# A nanobody against a NIPSNAP domain, mutation by mutation

The target was a NIPSNAP domain-containing protein from Bacillales.

Target sequence: MVYRVRTYEIIPDVLPQFNHFFHEYLLPNQIRFGAVLIGRWVNMGRTKITAIWKYESMDHLKQIEKSIKETSLHQIAQSYRKTIEPLFISTHEEYWNMTGSYNGEGDVK

Starting nanobody, numbered sequentially along the chain: QVQLQESGGGLVQAGGSLRLSCAASGSISDDANVTWYRQAPGKQREWVATMFGGGKLRYASSVEGRFTLSRDNAKNTVYLQMNSLKPEDTAVYYCNLYQDGRKYWGQGTQVTVSS

A model of the two together, with the target as the first chain:
């Protein structure tokens, strides 16, 4: 299991637009091909969004991304994104392993 | 590796002007985002303005109409022109470059606005 931790630095005003884009255009494709959203959070100052995704492996992640690019939803999402950009100032991502087994299904929510 | 250096800070009376510079040690990509943040003592760092790739400009509402971003590609430098300065603008101003998936920070320049 590998976890992708991605943080966006955002302009505070874009949060509703970014959330809409995520929920309607990005999330459905990810879960369709087998990614699991652990959670997605905004900090108290509404300047950062952090999302954590679970994949079976780095190869699984790469295969999901390839599959998404071939969908019509991806094409629609790219066109829609242009109408609401820019959404973020910067992004950063890291790939992490869980340090052990914990209560429940990855200690999310 | 890109290094950033802010300059142009100082002491200025309310209503005055300063121009901050953010000089990069290498080329700033056309796709890059260049952002100014500021931090007053005891407060969290605050977004001030961003020049996005493709040239779109965004400003915090507290500075819009008073601050202006510009860029000199020949000098690999982004400027923040600060007019009609207020005591509330007193802070350390930081330049940030987001380019090629990486973030680069300057060390900051102090701006002090006296009444």
């Amino acid at each position: 299991m590998v976890y992708r931790v991605r943080t966006y630095e955002i302009i505070p005003d874009v949060l509703p637009q970014f959330n809409h884009f995520f929920h309607e255009y990005l999330l459905p494709n990810q879960i369709r091909f087998g990614a699991v959203l652990i959670g997605r959070w905004v900090n108290m100052g509404r300047t950062k969004i952090t999302a954590i995704w679970k994949y079976e492996s780095m190869d699984h992640l790469k295969q999901i991304e390839k599959s998404i690019k071939e969908t019509s939803l991806h094409q629609i999402a790219q066109s829609y994104r242009k109408t609401i950009e820019p959404l973020f100032i910067s992004t950063h991502e890291e790939y992490w392993n869980m340090t052990g087994s914990y209560n429940g299904e990855g200690d999310v929510k | 590796q890109v290094q950033l250096q802010e300059s142009g800070g100082g002491l200025v009376q309310a209503g005055g002007s300063l121009r901050l510079s953010c000089a990069a040690s290498g080329s700033i990509s056309d796709d890059a985002n260049v952002t100014w943040y500021r931090q007053a003592p005891g407060k969290q760092r605050e977004w001030v303005a961003t020049m996005f790739g493709g040239g779109k400009l965004r400003y915090a509402s507290s500075v819009e109409g008073r601050f202006t971003l510009s860029r000199d590609n020949a000098k690999n430098t982004v400027y923040l022109q600060m007019n009609s300065l207020k005591p509330e603008d007193t802070a350390v101003y930081y330049c940030n470059l987001y380019q090629d998936g990486r973030k680069y920070w300057g060390q900051g320049t102090q701006v002090t606005v006296s009444s």

Every structure and binding outcome here is a prediction from a modeled interface, not a measurement.

## The binder's loops around target I89 and S90

Adding Y98P to the binder was predicted to make binding weaker. Y98, in the CDR3 loop, had rested against target S90, and with proline there the complex could not be modeled reliably. Proline removes the aromatic ring and constrains the backbone, and either could have mattered.

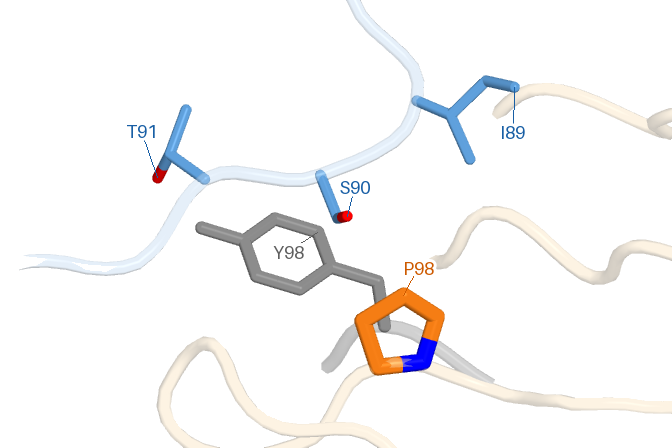
Y98P near target I89, S90 and T91, with the old side chain in gray, the new one in orange and target residues in blue. The close-ups each come from a single predicted structure, whose polar contacts are dashed; the text follows the consensus of the predictions, so the two can differ.

For F52L, in CDR2, the predicted consequence was far worse binding. The binder's F52 had lain against target I11, P86 and I89, while the variant found no convincing position. Leucine is also hydrophobic, so this nonpolar patch probably called for the broad face of a ring.

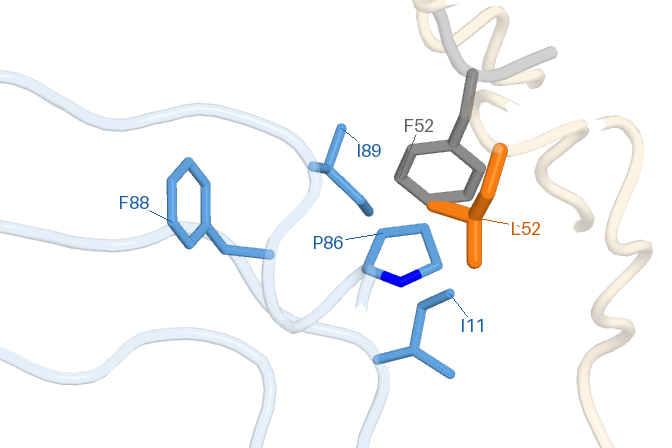
F52L beside target I11, P86, F88 and I89.

With Y98K in place, modeled binding was far worse than in the starting design. No dependable arrangement emerged, suggesting that a flexible, charged lysine could not stand in for the ring against target S90.

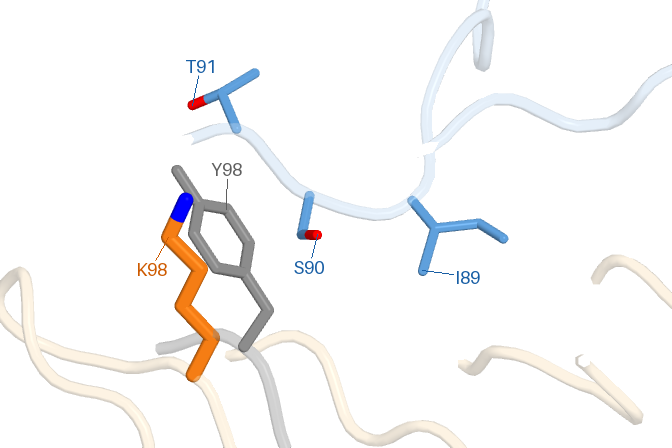
Y98K near target I89, S90 and T91.

When F52A, Y98T and G101L were applied together, predicted binding fell steeply. The binder gave up the rings facing target I11, P86, I89 and S90, and its placement became uncertain. G101 had made no stable contact, but the loss could not be assigned to any single mutation.

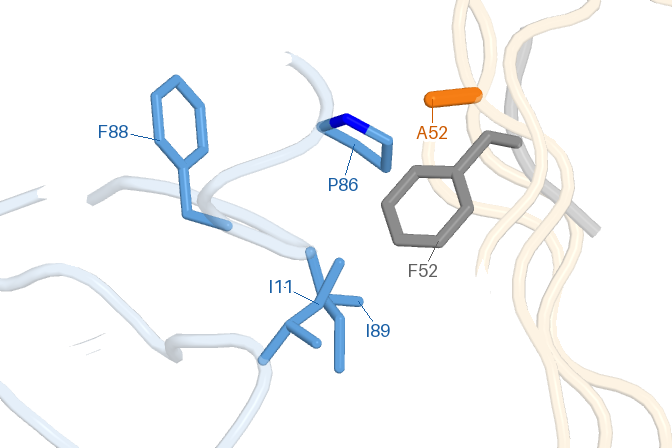
F52A beside target I11, P86, F88 and I89.

In the presence of G101T alone, modeled binding appeared essentially unaffected. Neither glycine nor threonine at this CDR3 position consistently reached the target, and the mutation was not kept.

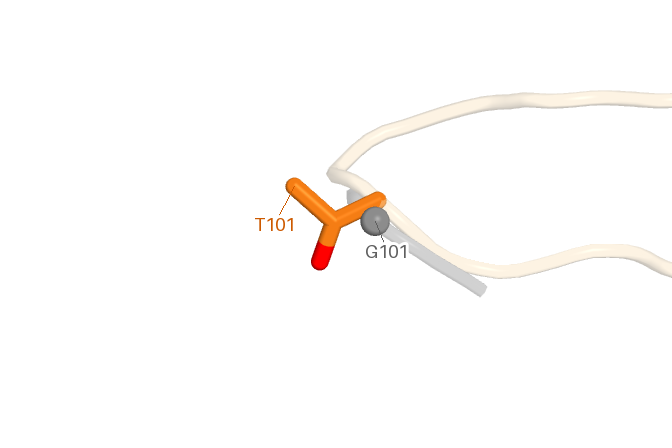
G101T, with no target residue close enough to draw.

Adding G53S, in CDR2, was expected to make little difference. Neither residue held a contact with the target. Elsewhere, binder K103 gained a salt bridge to target E9, without evident benefit, and glycine stayed.

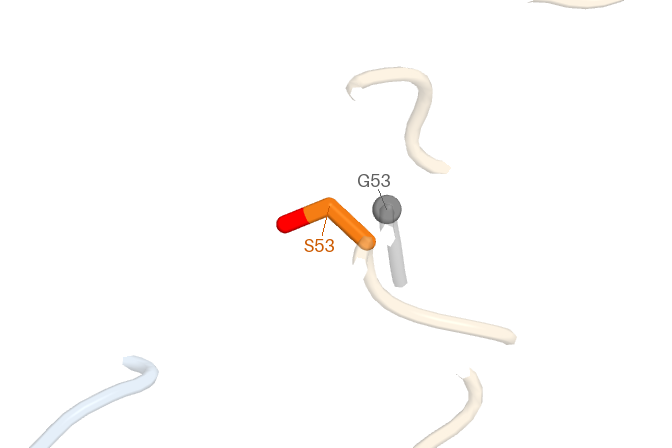
G53S, with no target residue near enough to show.

For N33D, in CDR1, the prediction was much weaker binding. Binder N33 had formed a hydrogen bond to the backbone of target I89, and the variant could not be placed with confidence. Aspartate has nearly the same shape, but it is charged and lacks the amide that donates hydrogen bonds, which may explain the loss.

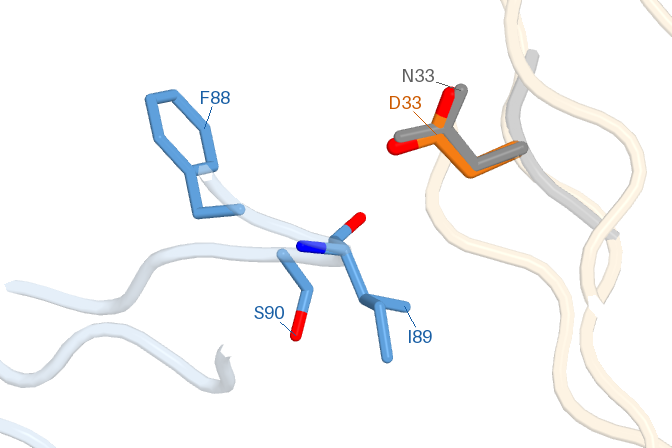
N33D laid onto the earlier design's pose, near target F88, I89 and S90.

With Y98L in place, the target was predicted to be held less well than by the starting design, still the best so far. The model gave no reliable replacement for tyrosine's contact with target S90. Hydrophobicity alone seemed insufficient here too.

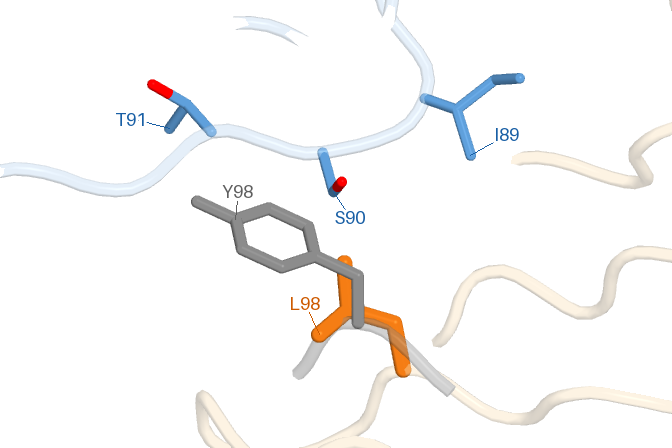
Y98L near target I89, S90 and T91.

## The target's backbone at F88 and T91

When K103S was applied to CDR3, predicted binding went up, and this variant became the best design so far. Lysine had leaned on target S90, whereas serine only grazed it. Reduced contact does not explain a gain, though the long, charged side chain may have been costly to accommodate.

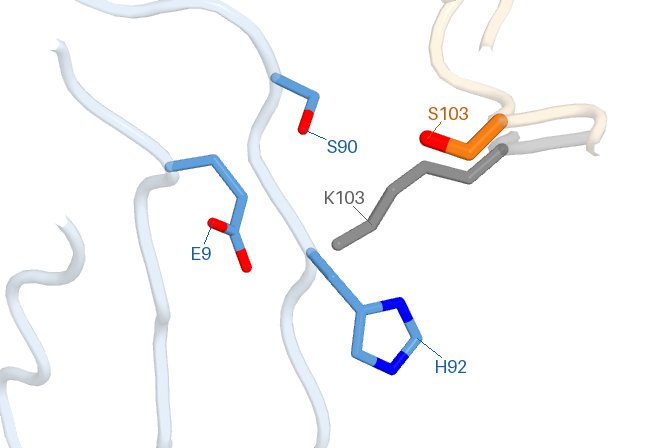
K103S near target E9, S90 and H92.

In the presence of F52W, modeled binding appeared further enhanced, and the mutation was carried forward. In the preceding design, binder F52 had touched target P86 and I89. Tryptophan touched I11 and P86 and added a hydrogen bond to the backbone of target F88, something a phenylalanine ring cannot donate. Binder K56 also came up against target P86, and binder Y98 against target T91, so the benefit may have been spread across the interface.

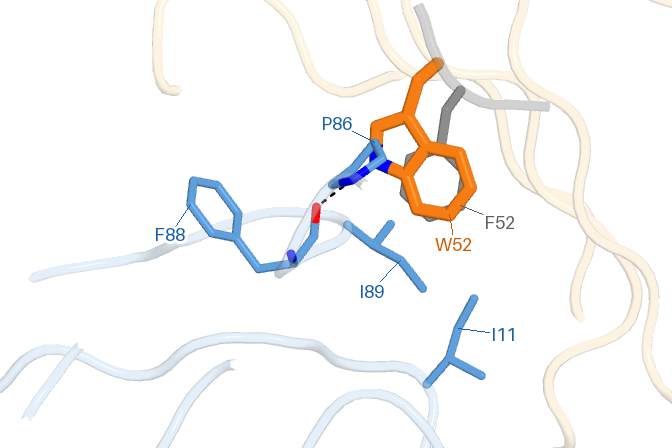
F52W beside target I11, P86, F88 and I89.

Adding S103N was predicted to make binding tighter again, giving a new best design so far. Where serine had only brushed target S90, asparagine formed a hydrogen bond to the backbone of target T91. Its longer, neutral side chain plausibly had the reach to meet that strand.

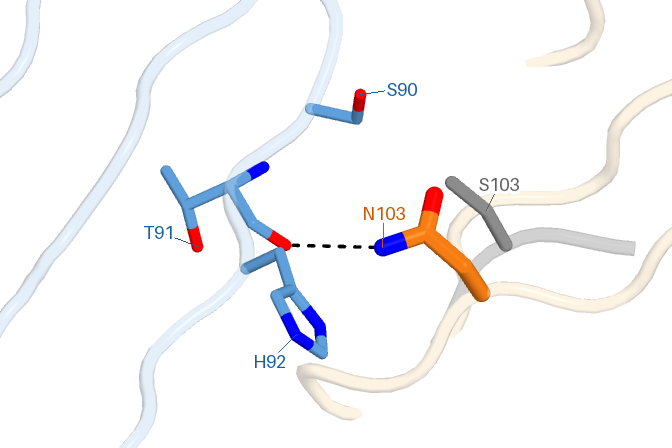
S103N near target S90, T91 and H92.

For N103K, which restored the original lysine, the computed result was far worse binding. The hydrogen bond to target T91 gave way to simple contact with S90. Binder T35 and W47 also lost touch with target I89, and binder W52 with target I11, hinting that lysine disturbed how the whole nanobody sat.

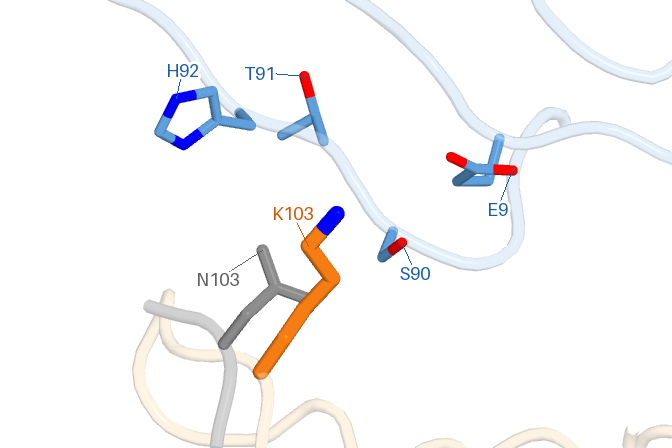
N103K near target E9, S90, T91 and H92.

## The target's acidic residues and neighboring strand

With R58Y in place, predicted binding was far poorer than in the best design so far. R58, in the binder's CDR2, had rested on target I11 and formed salt bridges with target D13 and E85. The variant had no trustworthy bound position, probably because tyrosine offered no positive charge to those acidic residues.

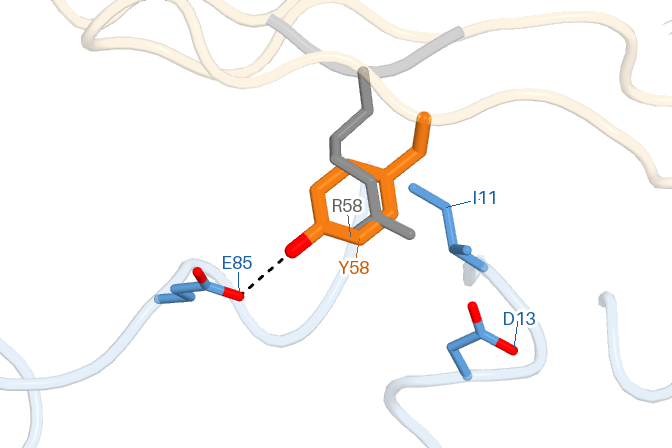
R58Y near target I11, D13 and E85.

When N33M, R58E and Y98E were applied together, computed binding dropped sharply, and the complex was left uncertain. The mutations removed the amide bonded to target I89, reversed the charge facing target D13 and E85, and replaced a tyrosine that by now touched target S90 and T91 and hydrogen-bonded to the latter. Any of these could have contributed.

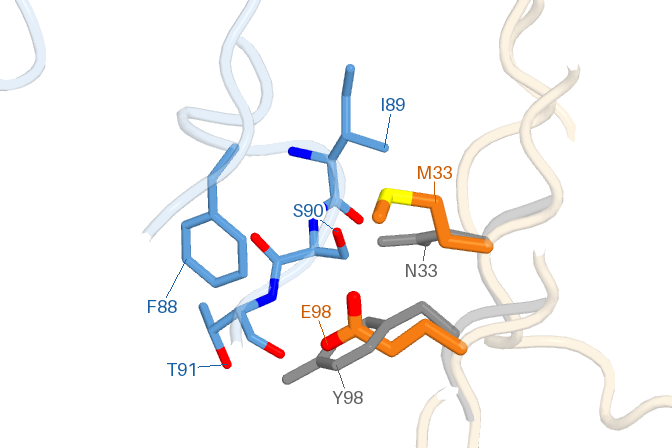
Y98E and N33M laid onto the earlier design's pose, near target F88, I89, S90 and T91.

In the presence of Y98S, modeled binding appeared greatly diminished. Serine still met target S90 but lost both the packing and the hydrogen bond at T91. A hydroxyl was apparently not enough without a ring to supply reach and surface.

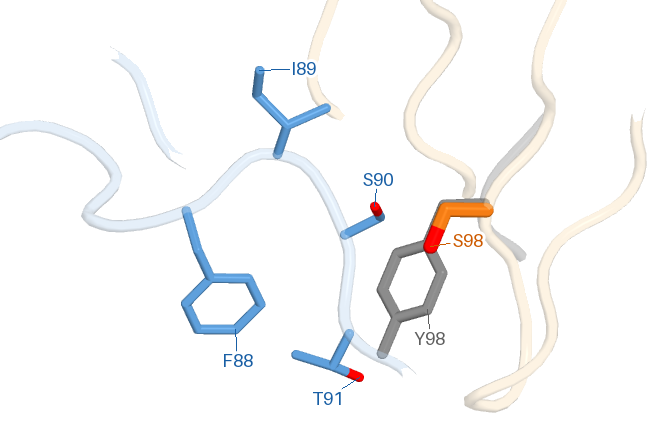
Y98S near target F88, I89, S90 and T91.

## CDR2 at target E85 and P86

Adding W52F, G54S and K56R together was predicted to tighten binding, and all three were carried forward. The restored phenylalanine gave up the hydrogen bond to target F88 but still covered I11, P86 and I89. Binder S54 lightly brushed target P86, where glycine had made no lasting contact. Binder K56 had simply lain against target E85 and P86, while arginine kept the P86 contact and formed a salt bridge with E85.

Elsewhere, binder Y98 gained contact with target F88. The new salt bridge is an appealing explanation, but no variant separated these mutations in this design.

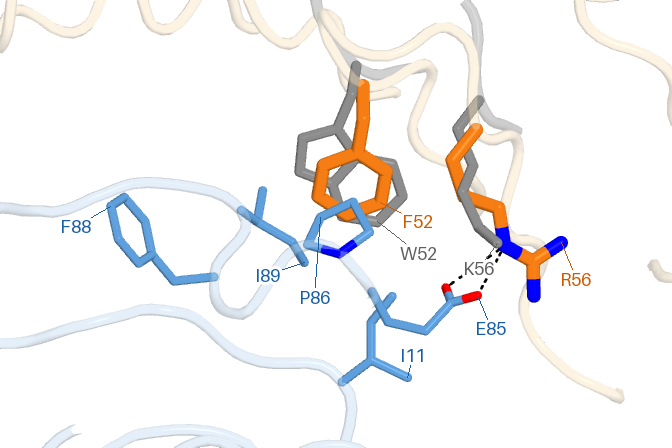
W52F and K56R near target I11, E85, P86, F88 and I89.

## CDR3 and CDR1 along target F88 to T91

For Y98W, the prediction was that binding roughly held. Like tyrosine, tryptophan spanned target F88, S90 and T91, and it made a hydrogen bond to the backbone of T91. A large ring with a polar group seemed to be what mattered, and tyrosine was retained.

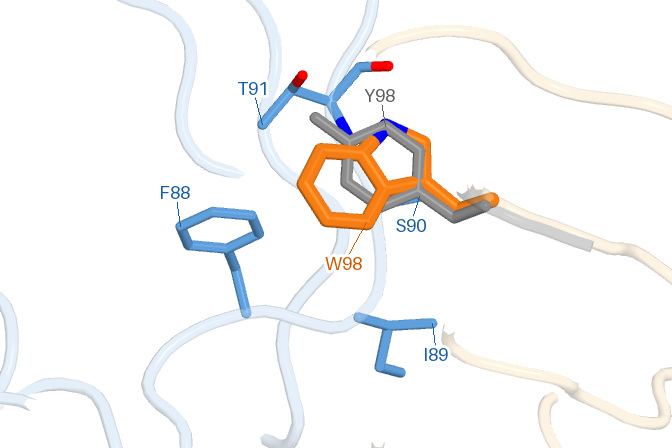
Y98W near target F88, I89, S90 and T91.

With Q99E in place, the target was predicted to be engaged about as well as by the best design so far. This CDR3 position made no consistent contact as glutamine or glutamate, so the added charge presumably had little to act on. The mutation was left out.

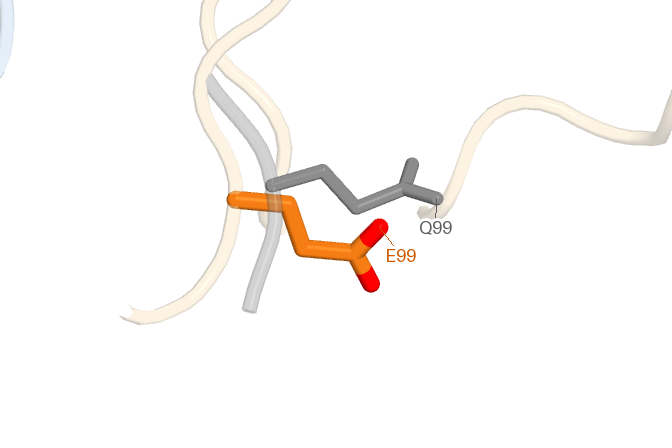
Q99E, with no target residue close enough to draw.

When N33L was applied, predicted binding went far down, and the binder's placement became unreliable. Leucine is close to asparagine in size, but its side chain cannot hydrogen-bond to the backbone of target I89. Together with N33D, this pointed to a need for the neutral amide.

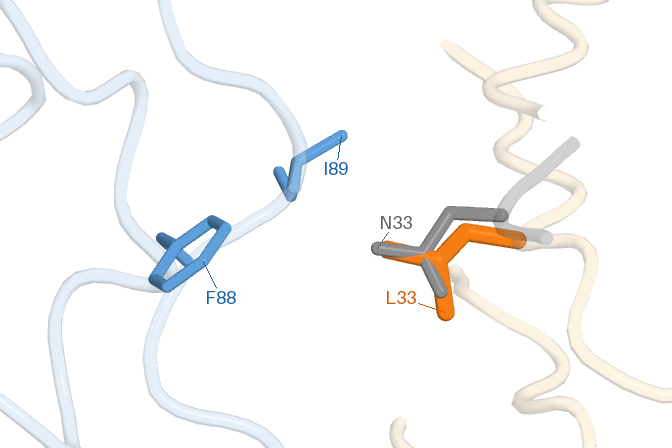
N33L near target F88 and I89.

## The whole interface

The best design overall carried G54S, K56R and K103N, with position 52 back at phenylalanine. It was predicted to bind far better than the starting nanobody, and its interface was modeled with confidence.

Final sequence: QVQLQESGGGLVQAGGSLRLSCAASGSISDDANVTWYRQAPGKQREWVATMFGSGRLRYASSVEGRFTLSRDNAKNTVYLQMNSLKPEDTAVYYCNLYQDGRNYWGQGTQVTVSS

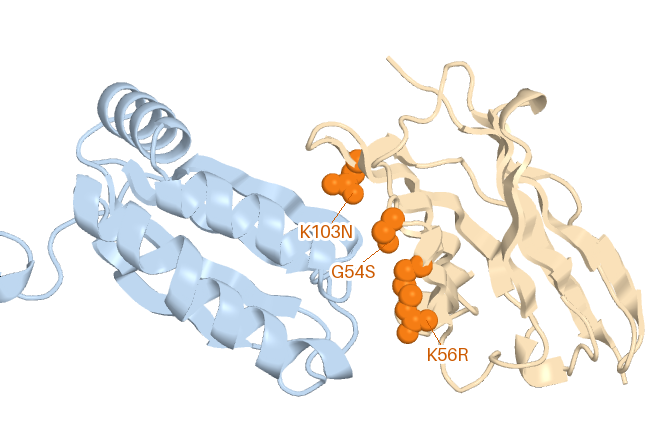
The final complex, with the target in pale blue, the binder in pale orange and side chains that differ from the start as orange spheres.

The predictions favored a binder that covers the target's nonpolar I11, P86 and I89 with an aromatic ring at position 52, phenylalanine or tryptophan, supported by binder T35 and framework residue W47. Along the target's strand, they favored asparagines at binder positions 33 and 103, bonded to the backbone at I89 and T91 respectively, and tyrosine or tryptophan at position 98 to span target F88, S90 and T91. Arginines at binder positions 58 and 56 suited target D13 and E85, although R56 was only tried alongside other mutations.

The predictions argued against nonaromatic residues at binder positions 52 and 98, aspartate or leucine at 33, lysine at 103, and losing the positive charge at 58. Modest changes at 53, 99 and 101, which made no steady contact with the target, were tolerated but brought no predicted gain.